Scientist: The target is the PqqD family peptide modification chaperone from Paenibacillus macerans.

Target sequence: MSNICKKIKSPCHKVQDDLYLVLSPVGNMVALNESLYFIWDNCNGRKSSHDMAVKLYDLCTNKHEININQMESDIDDAIVSLLEDQLIVRV

Starting minibinder: SFEKRAKNAKKILEELTSVYEKLKKKNGKENELVKEIKEKLEKFKSVLDEFKEVAKKAKDSKEAEKLAAKLNKELQTIAFEIVDVIKELRKQNQ

In silico complex, binder last:
Amino acid sequence: MSNICKKIKSPCHKVQDDLYLVLSPVGNMVALNESLYFIWDNCNGRKSSHDMAVKLYDLCTNKHEININQMESDIDDAIVSLLEDQLIVRV
Amino acid sequence: SFEKRAKNAKKILEELTSVYEKLKKKNGKENELVKEIKEKLEKFKSVLDEFKEVAKKAKDSKEAEKLAAKLNKELQTIAFEIVDVIKELRKQNQ
Repeated sequence: MSNICKKIKSPCHKVQDDLYLVLSPVGNMVALNESLYFIWDNCNGRKSSHDMAVKLYDLCTNKHEININQMESDIDDAIVSLLEDQLIVRV
Repeated sequence: SFEKRAKNAKKILEELTSVYEKLKKKNGKENELVKEIKEKLEKFKSVLDEFKEVAKKAKDSKEAEKLAAKLNKELQTIAFEIVDVIKELRKQNQ
């Protein structure tokens, strides 16, 4: 089943490549890598994990090395992590 | 839970310490902003150690709960101060 989530509006600072700090309104302060940041930022209440996988796939320069089904599964795992940190909510 | 927040804060300490080590190597340990980052990291660690101890008591004490919340907010403040100093150092390097 698709996971459709919406990010919780939170202060976010890019510290460096591959490191972002996000402060949720419930007081969770979380370090995100570039992939988690991208997923968090793209949770707009309308995109499924598949939609995000397609978007990432389209951005990749080496498409034939990428399994879109595996990418979708990795995005689902990321969504579980973001839900546990209360940075997104299911819609 | 305060336990989850302690784990997140420890991860943040580890990540920011790694950033600090790279900045120290690039800019030298005598750089004023590098020194400031080090001082704030040491403070973050000290507050985190206290937060972990107080958080253990927060389930059984309103006083401990209030102190844990205060320390958690202090950790947030210090972390974003560190980020601000990192951004200023990056600007200095331009």

Colleague: All structures and binding effects here come from computation rather than measurement.

Scientist: With the starting design as the reference, is binding diminished by mutating binder leucine 16 to threonine?

Colleague: Yes, predicted binding is greatly diminished. Leu16, in helix 1, only grazes the target's Val15 and Leu21, yet with threonine no reliable complex emerges. A smaller, polar residue that favours helices less may unsettle the binder's own packing.

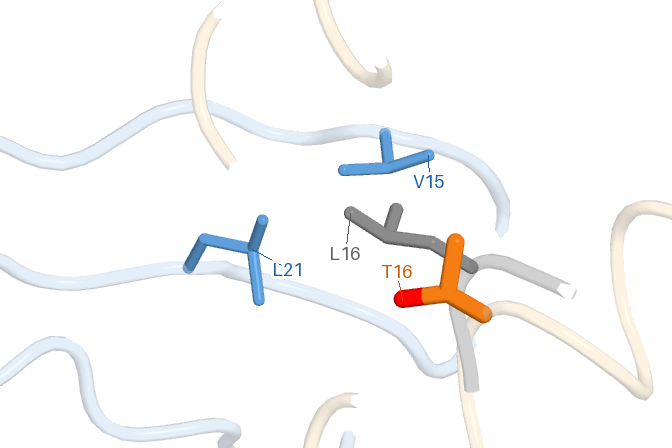
Binder leucine 16 to threonine, with the old side chain gray, the new one orange, and target Val15 and Leu21 blue. The close-ups each come from a single predicted structure, whose polar contacts are dashed; the text goes by what most predictions agree on, which may be fewer bonds.

Scientist: Predict the outcome of valine 83 to leucine on complex formation.

Colleague: It is predicted to be strongly disfavoured. Val83, in helix 3, rests against target His13, whereas the variant cannot be placed with confidence. Leucine is hydrophobic too, so its extra length may be the problem.

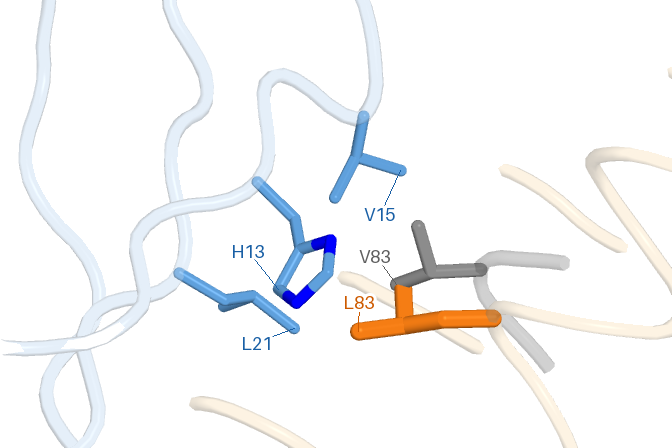
Binder valine 83 to leucine, with target His13, Val15 and Leu21.

Scientist: Does valine 19 to alanine, with alanine 79 to proline, strengthen the binder's hold?

Colleague: No, modelled binding gets much weaker. Binder Val19 lies against target Val15 and Gln16, and binder Ala79 against target Met29; the variant has no dependable placement. Alanine offers less packing surface and proline may distort helix 3, so either could be responsible.

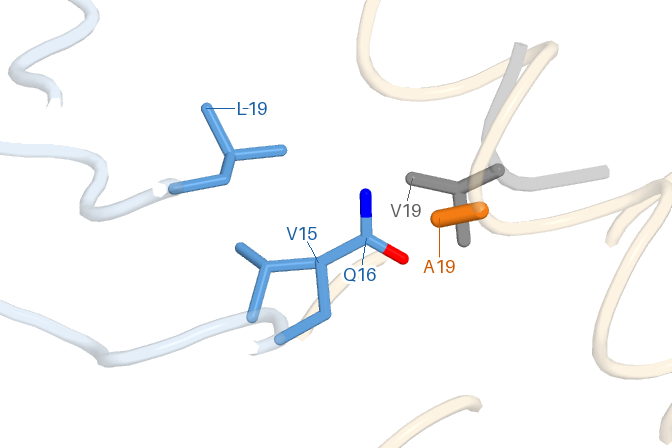
Binder valine 19 to alanine, with target Val15, Gln16 and Leu19.

Scientist: Assuming a variant with arginine 5 to glutamate and isoleucine 12 to lysine were built, would it beat the reference?

Colleague: Probably not; it is expected to fall far short. Binder Arg5 hydrogen-bonds to the backbone of target Val26, while binder Ile12 covers target Leu21, Met29 and Val30. No convincing complex remains. Glutamate cannot donate that hydrogen bond, and lysine would bring charge to a hydrophobic patch, both plausible costs.

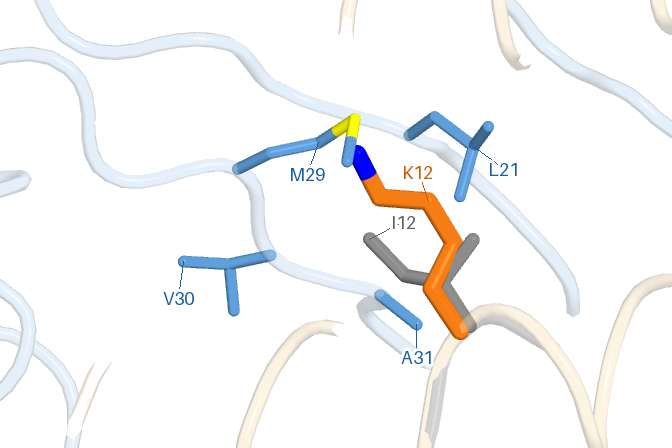
Binder isoleucine 12 to lysine, laid onto the earlier design's pose, with target Leu21, Met29, Val30 and Ala31.

Scientist: Briefly: glutamine 76 to asparagine and binding?

Colleague: It improves predicted binding and becomes the reference. Like glutamine, Asn76 in helix 3 touches target Leu23 and Met29 and hydrogen-bonds to the Gly27 backbone. Binder Phe44 loses its contact with target Met29. The contacts don't explain the gain, though a shorter amide may give up less flexibility to make the same bond.

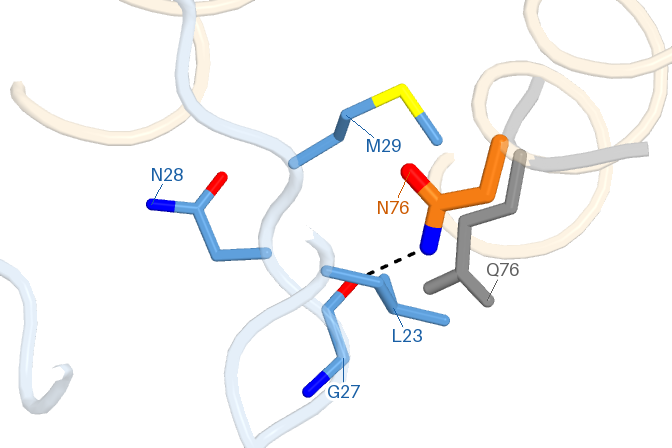
Binder glutamine 76 to asparagine, with target Leu23, Gly27, Asn28 and Met29.

Scientist: Is binding diminished by lysine 4 to arginine together with alanine 9 to asparagine?

Colleague: No, it is predicted to be enhanced, and both mutations join the reference. Binder Lys4 forms a salt bridge with target Asp85; Arg4 bridges both Glu84 and Asp85 and leans against Glu84. Position 9 has no lasting target contact either way. Arginine's broad charged group seems suited to the acidic pair, though this trial doesn't isolate it.

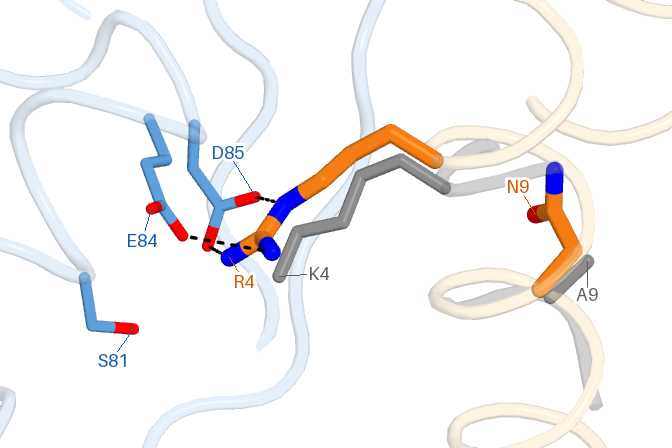
Binder lysine 4 to arginine and alanine 9 to asparagine, with target Ser81, Glu84 and Asp85.

Scientist: Predict how arginine 4 to serine, plus asparagine 76 to serine, affects complex formation.

Colleague: It is predicted to be heavily disfavoured. Binder Ser4 loses the salt bridges, while Ser76 keeps the bond to target Gly27 but no longer packs against Met29. Binder Arg5 and Asn72 also lose their bonds to the target backbone, although Asn72 finds target Asn28. Serine may be too short at either position.

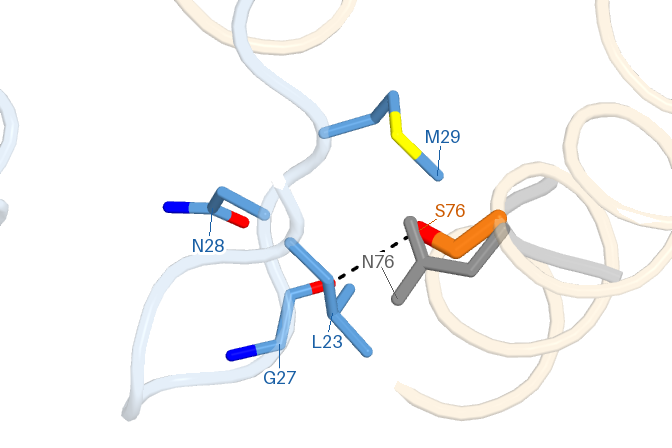
Binder asparagine 76 to serine, with target Leu23, Gly27, Asn28 and Met29.

Scientist: Does valine 83 to histidine strengthen the hold on the target?

Colleague: No, computed binding gets far weaker. Binder Val83 now nestles against target His13 and Val15, and histidine leaves no trustworthy bound arrangement. Together with the leucine result, this suggests a space too tight for larger side chains.

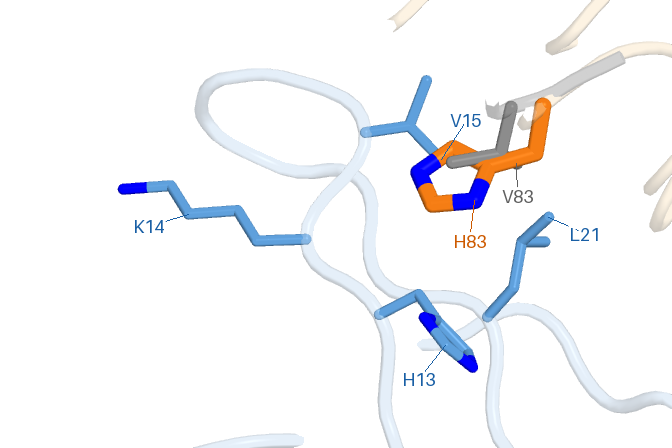
Binder valine 83 to histidine, with target His13, Lys14, Val15 and Leu21.

Scientist: If built, would a variant with arginine 4 to lysine and lysine 87 to valine beat the reference?

Colleague: Probably not; predicted binding falls well short. Binder Lys4 keeps the salt bridge to target Asp85 but trades the one to Glu84 for a backbone hydrogen bond. Binder Lys87 brushes target His13 and Lys14, whereas Val87 makes no stable contact. This fits a preference for arginine at position 4, but valine may share the blame.

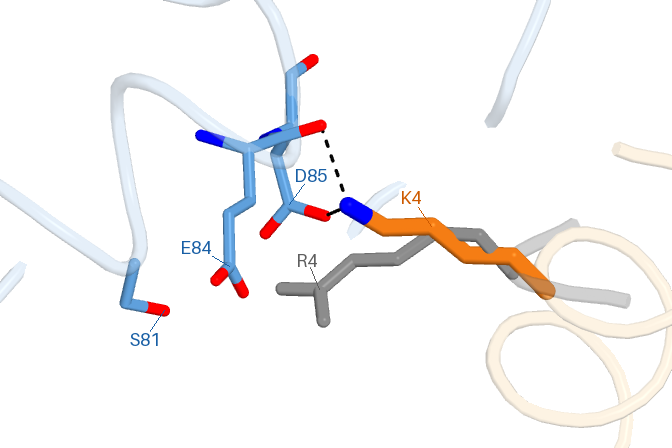
Binder arginine 4 to lysine, with target Ser81, Glu84 and Asp85.

Scientist: Briefly: glutamate 15 to histidine with leucine 16 to alanine, and binding?

Colleague: They impair predicted binding severely. Binder Glu15 lies along target Leu19, and binder Leu16 skims target Val15, Leu19 and Leu21. The variant's placement is uncertain. Both trials that shrink Leu16 fare badly, hinting that its bulk matters, although histidine could also contribute here.

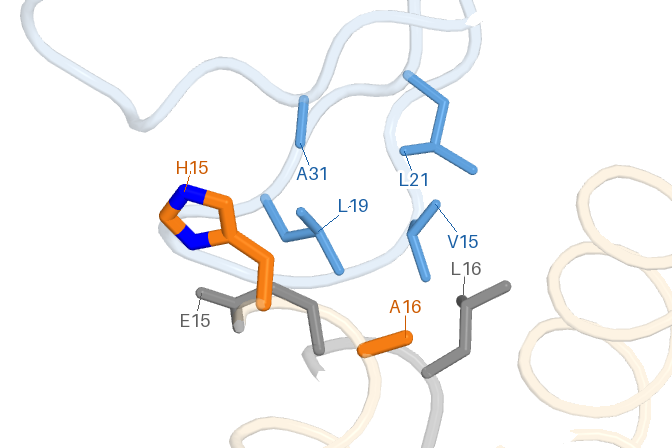
Binder glutamate 15 to histidine and leucine 16 to alanine, with target Val15, Leu19, Leu21 and Ala31.

Scientist: Is binding diminished with phenylalanine 80 to leucine and lysine 87 to histidine?

Colleague: No, modelled binding is enhanced, and the reference takes both. Binder Leu80 keeps phenylalanine's contacts with target His13 and Met29 but gives up Leu23. Where lysine hardly engaged, binder His87 hydrogen-bonds to the backbone of target Lys14 and sits against Val15. Binder Arg90 gains a bond to target Gln16, while helix 1 loses some packing. Better pairing with this target strand may explain the gain, but neither mutation is tested alone.

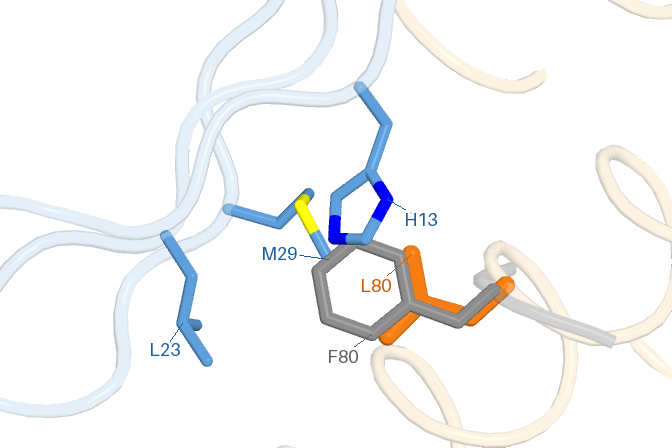
Binder phenylalanine 80 to leucine, with target His13, Leu23 and Met29.

Scientist: Predict the outcome of arginine 5 to methionine with isoleucine 12 to glutamine.

Colleague: Complex formation is predicted to be strongly disfavoured. Binder Arg5 by now hydrogen-bonds to target Asn28; methionine only packs against it and Val26. Binder Gln12 gains a bond to the backbone of target Met29 but loses Leu21. A new hydrogen bond may be poor compensation for hydrophobic coverage.

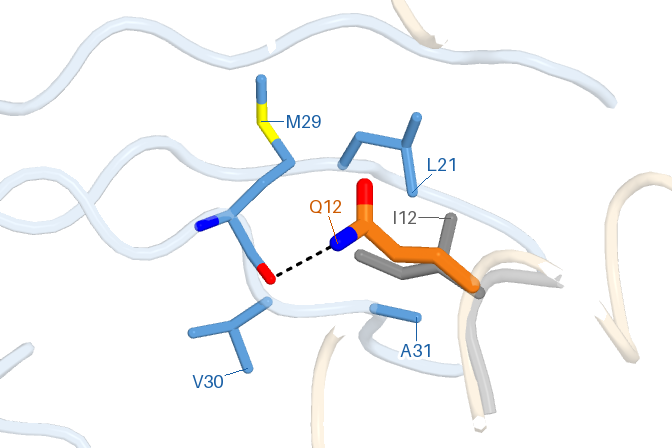
Binder isoleucine 12 to glutamine, with target Leu21, Met29, Val30 and Ala31.

Scientist: Does isoleucine 12 to leucine, with isoleucine 86 to methionine, strengthen binding?

Colleague: No, it is expected to get much weaker. Binder Leu12 still meets target Leu21 and Met29, and Met86, like isoleucine, only just reaches target Val15. The contacts don't account for the drop.

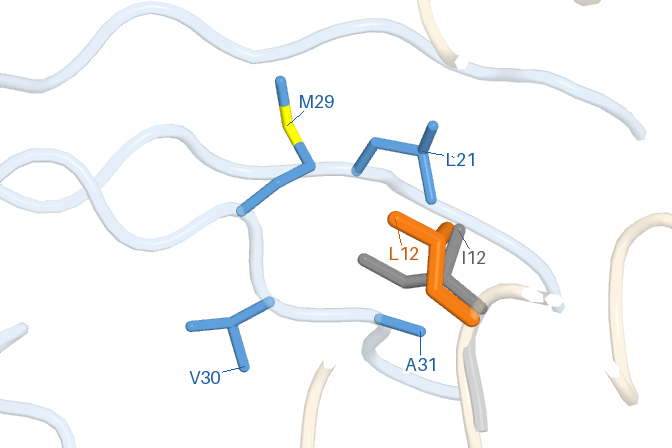
Binder isoleucine 12 to leucine, with target Leu21, Met29, Val30 and Ala31.

Scientist: Would a binder built with alanine 79 to lysine and arginine 90 to lysine beat the reference?

Colleague: Probably not; it is predicted to fall short. Binder position 79 goes from grazing target Leu21 to packing against Met29. Binder Lys90 keeps the bond to the backbone of target Val15 but loses Gln16, and binder His87 slips off Val15. Arginine may be better at reaching both partners, though other contacts shift too.

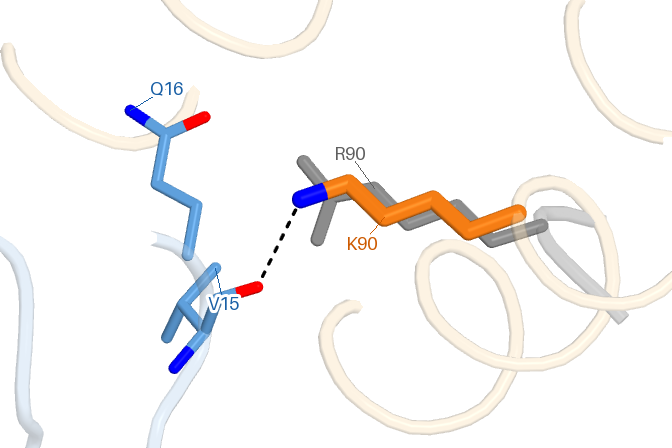
Binder arginine 90 to lysine, with target Val15 and Gln16.

Scientist: Briefly: arginine 5 to tyrosine with lysine 11 to phenylalanine?

Colleague: No appreciable effect on predicted binding, so the reference stays. Binder Tyr5 swaps the hydrogen bond to target Asn28 for one to the Val26 backbone, and lies against Gly27 and Asn28. Binder Phe11 settles on target Ala31, which lysine scarcely reached. Binder Arg4 loses a bond to target Ser81, so gains and losses may cancel.

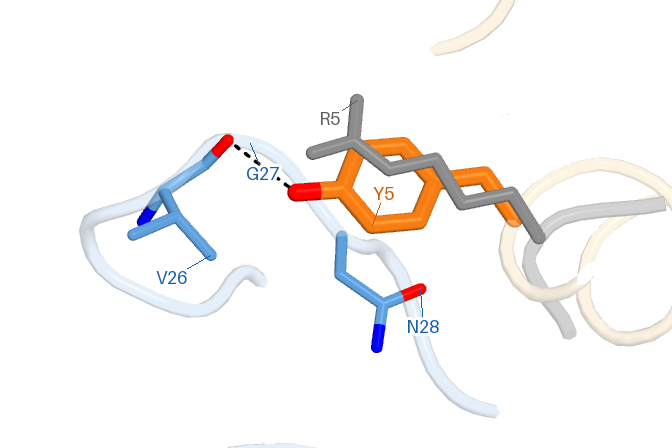
Binder arginine 5 to tyrosine, with target Val26, Gly27 and Asn28.

Scientist: Is binding diminished by isoleucine 12 to phenylalanine plus glutamate 15 to valine?

Colleague: Yes, sharply, in the prediction. Binder Ile12 fits against target Leu21 and Met29, and binder Glu15 against target Leu19, but the variant yields no credible complex. The aromatic ring may be too bulky, or valine may weaken helix 1.

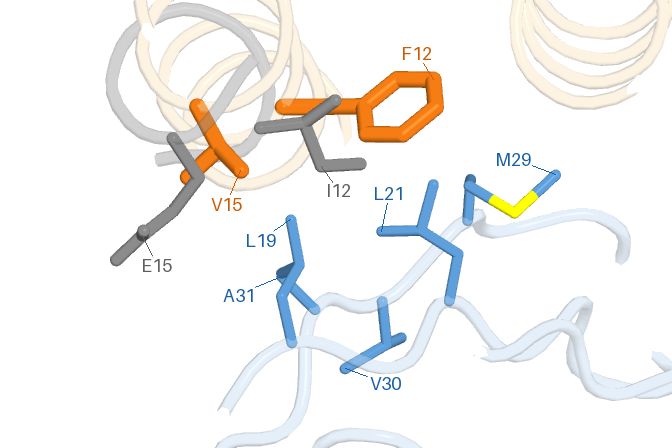
Binder isoleucine 12 to phenylalanine and glutamate 15 to valine, with target Leu19, Leu21 and Met29.

Scientist: Predict the effect of asparagine 76 to tyrosine with leucine 80 to serine.

Colleague: Complex formation is predicted to be disfavoured. Binder Tyr76 moves its hydrogen bond from the backbone of target Gly27 to that of Leu23, and touches Leu23, Ser24 and Met29. Binder Ser80 loses target His13 and Met29 and merely brushes Leu23. The lost hydrophobic packing may outweigh anything tyrosine adds.

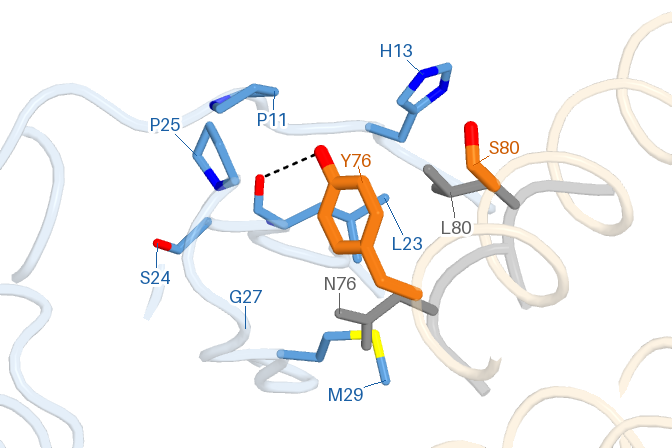
Binder asparagine 76 to tyrosine and leucine 80 to serine, with target His13, Leu23, Ser24, Gly27 and Met29.

Scientist: Does glutamate 50 to lysine strengthen the binder's hold?

Colleague: No, computed binding stays roughly where it was, and the mutation isn't kept. Neither residue at this helix 2 position makes steady contact with the target, which probably explains why reversing the charge matters so little.

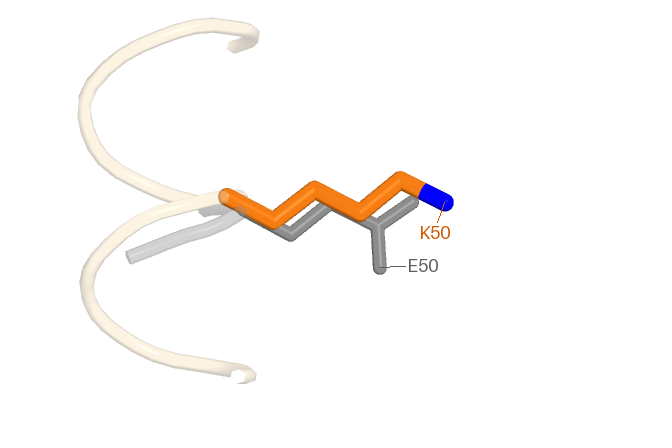
Binder glutamate 50 to lysine, with no target residue close enough to draw.

Scientist: Which design is best overall?

Colleague: The one carrying lysine 4 to arginine, alanine 9 to asparagine, glutamine 76 to asparagine, phenylalanine 80 to leucine and lysine 87 to histidine. It is predicted to bind far better than the start, with a confidently modelled interface.

Final sequence: SFERRAKNNKKILEELTSVYEKLKKKNGKENELVKEIKEKLEKFKSVLDEFKEVAKKAKDSKEAEKLAAKLNKELNTIALEIVDVIHELRKQNQ

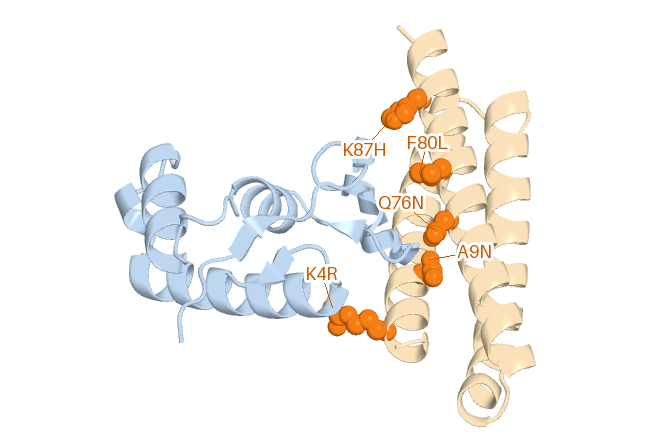
The final complex, with the target pale blue, the binder pale orange and side chains that differ from the start as orange spheres.

Scientist: What does this target want from a binder?

Colleague: The predictions favour a closely fitted hydrophobic centre with polar anchors around it. On binder helix 1, that means arginine at 4 for the target's Glu84 and Asp85, isoleucine at 12 for its Leu21 and Met29, and leucine at 16 for its Val15. Every replacement of Ile12 fares badly, though always alongside another mutation.

On helix 3, they favour a short amide at 76 for the target's Gly27 backbone, a hydrophobic residue at 80 for its His13 and Met29, and compact valine at 83. Histidine at 87 and arginine at 90 supply hydrogen bonds along target Lys14 to Gln16.

They argue against enlarging position 83 or shrinking 16. Less certainly, since the mutations come in pairs, they discourage polar or bulky residues at 12, shorter side chains at 4 and 90, and proline within helix 3.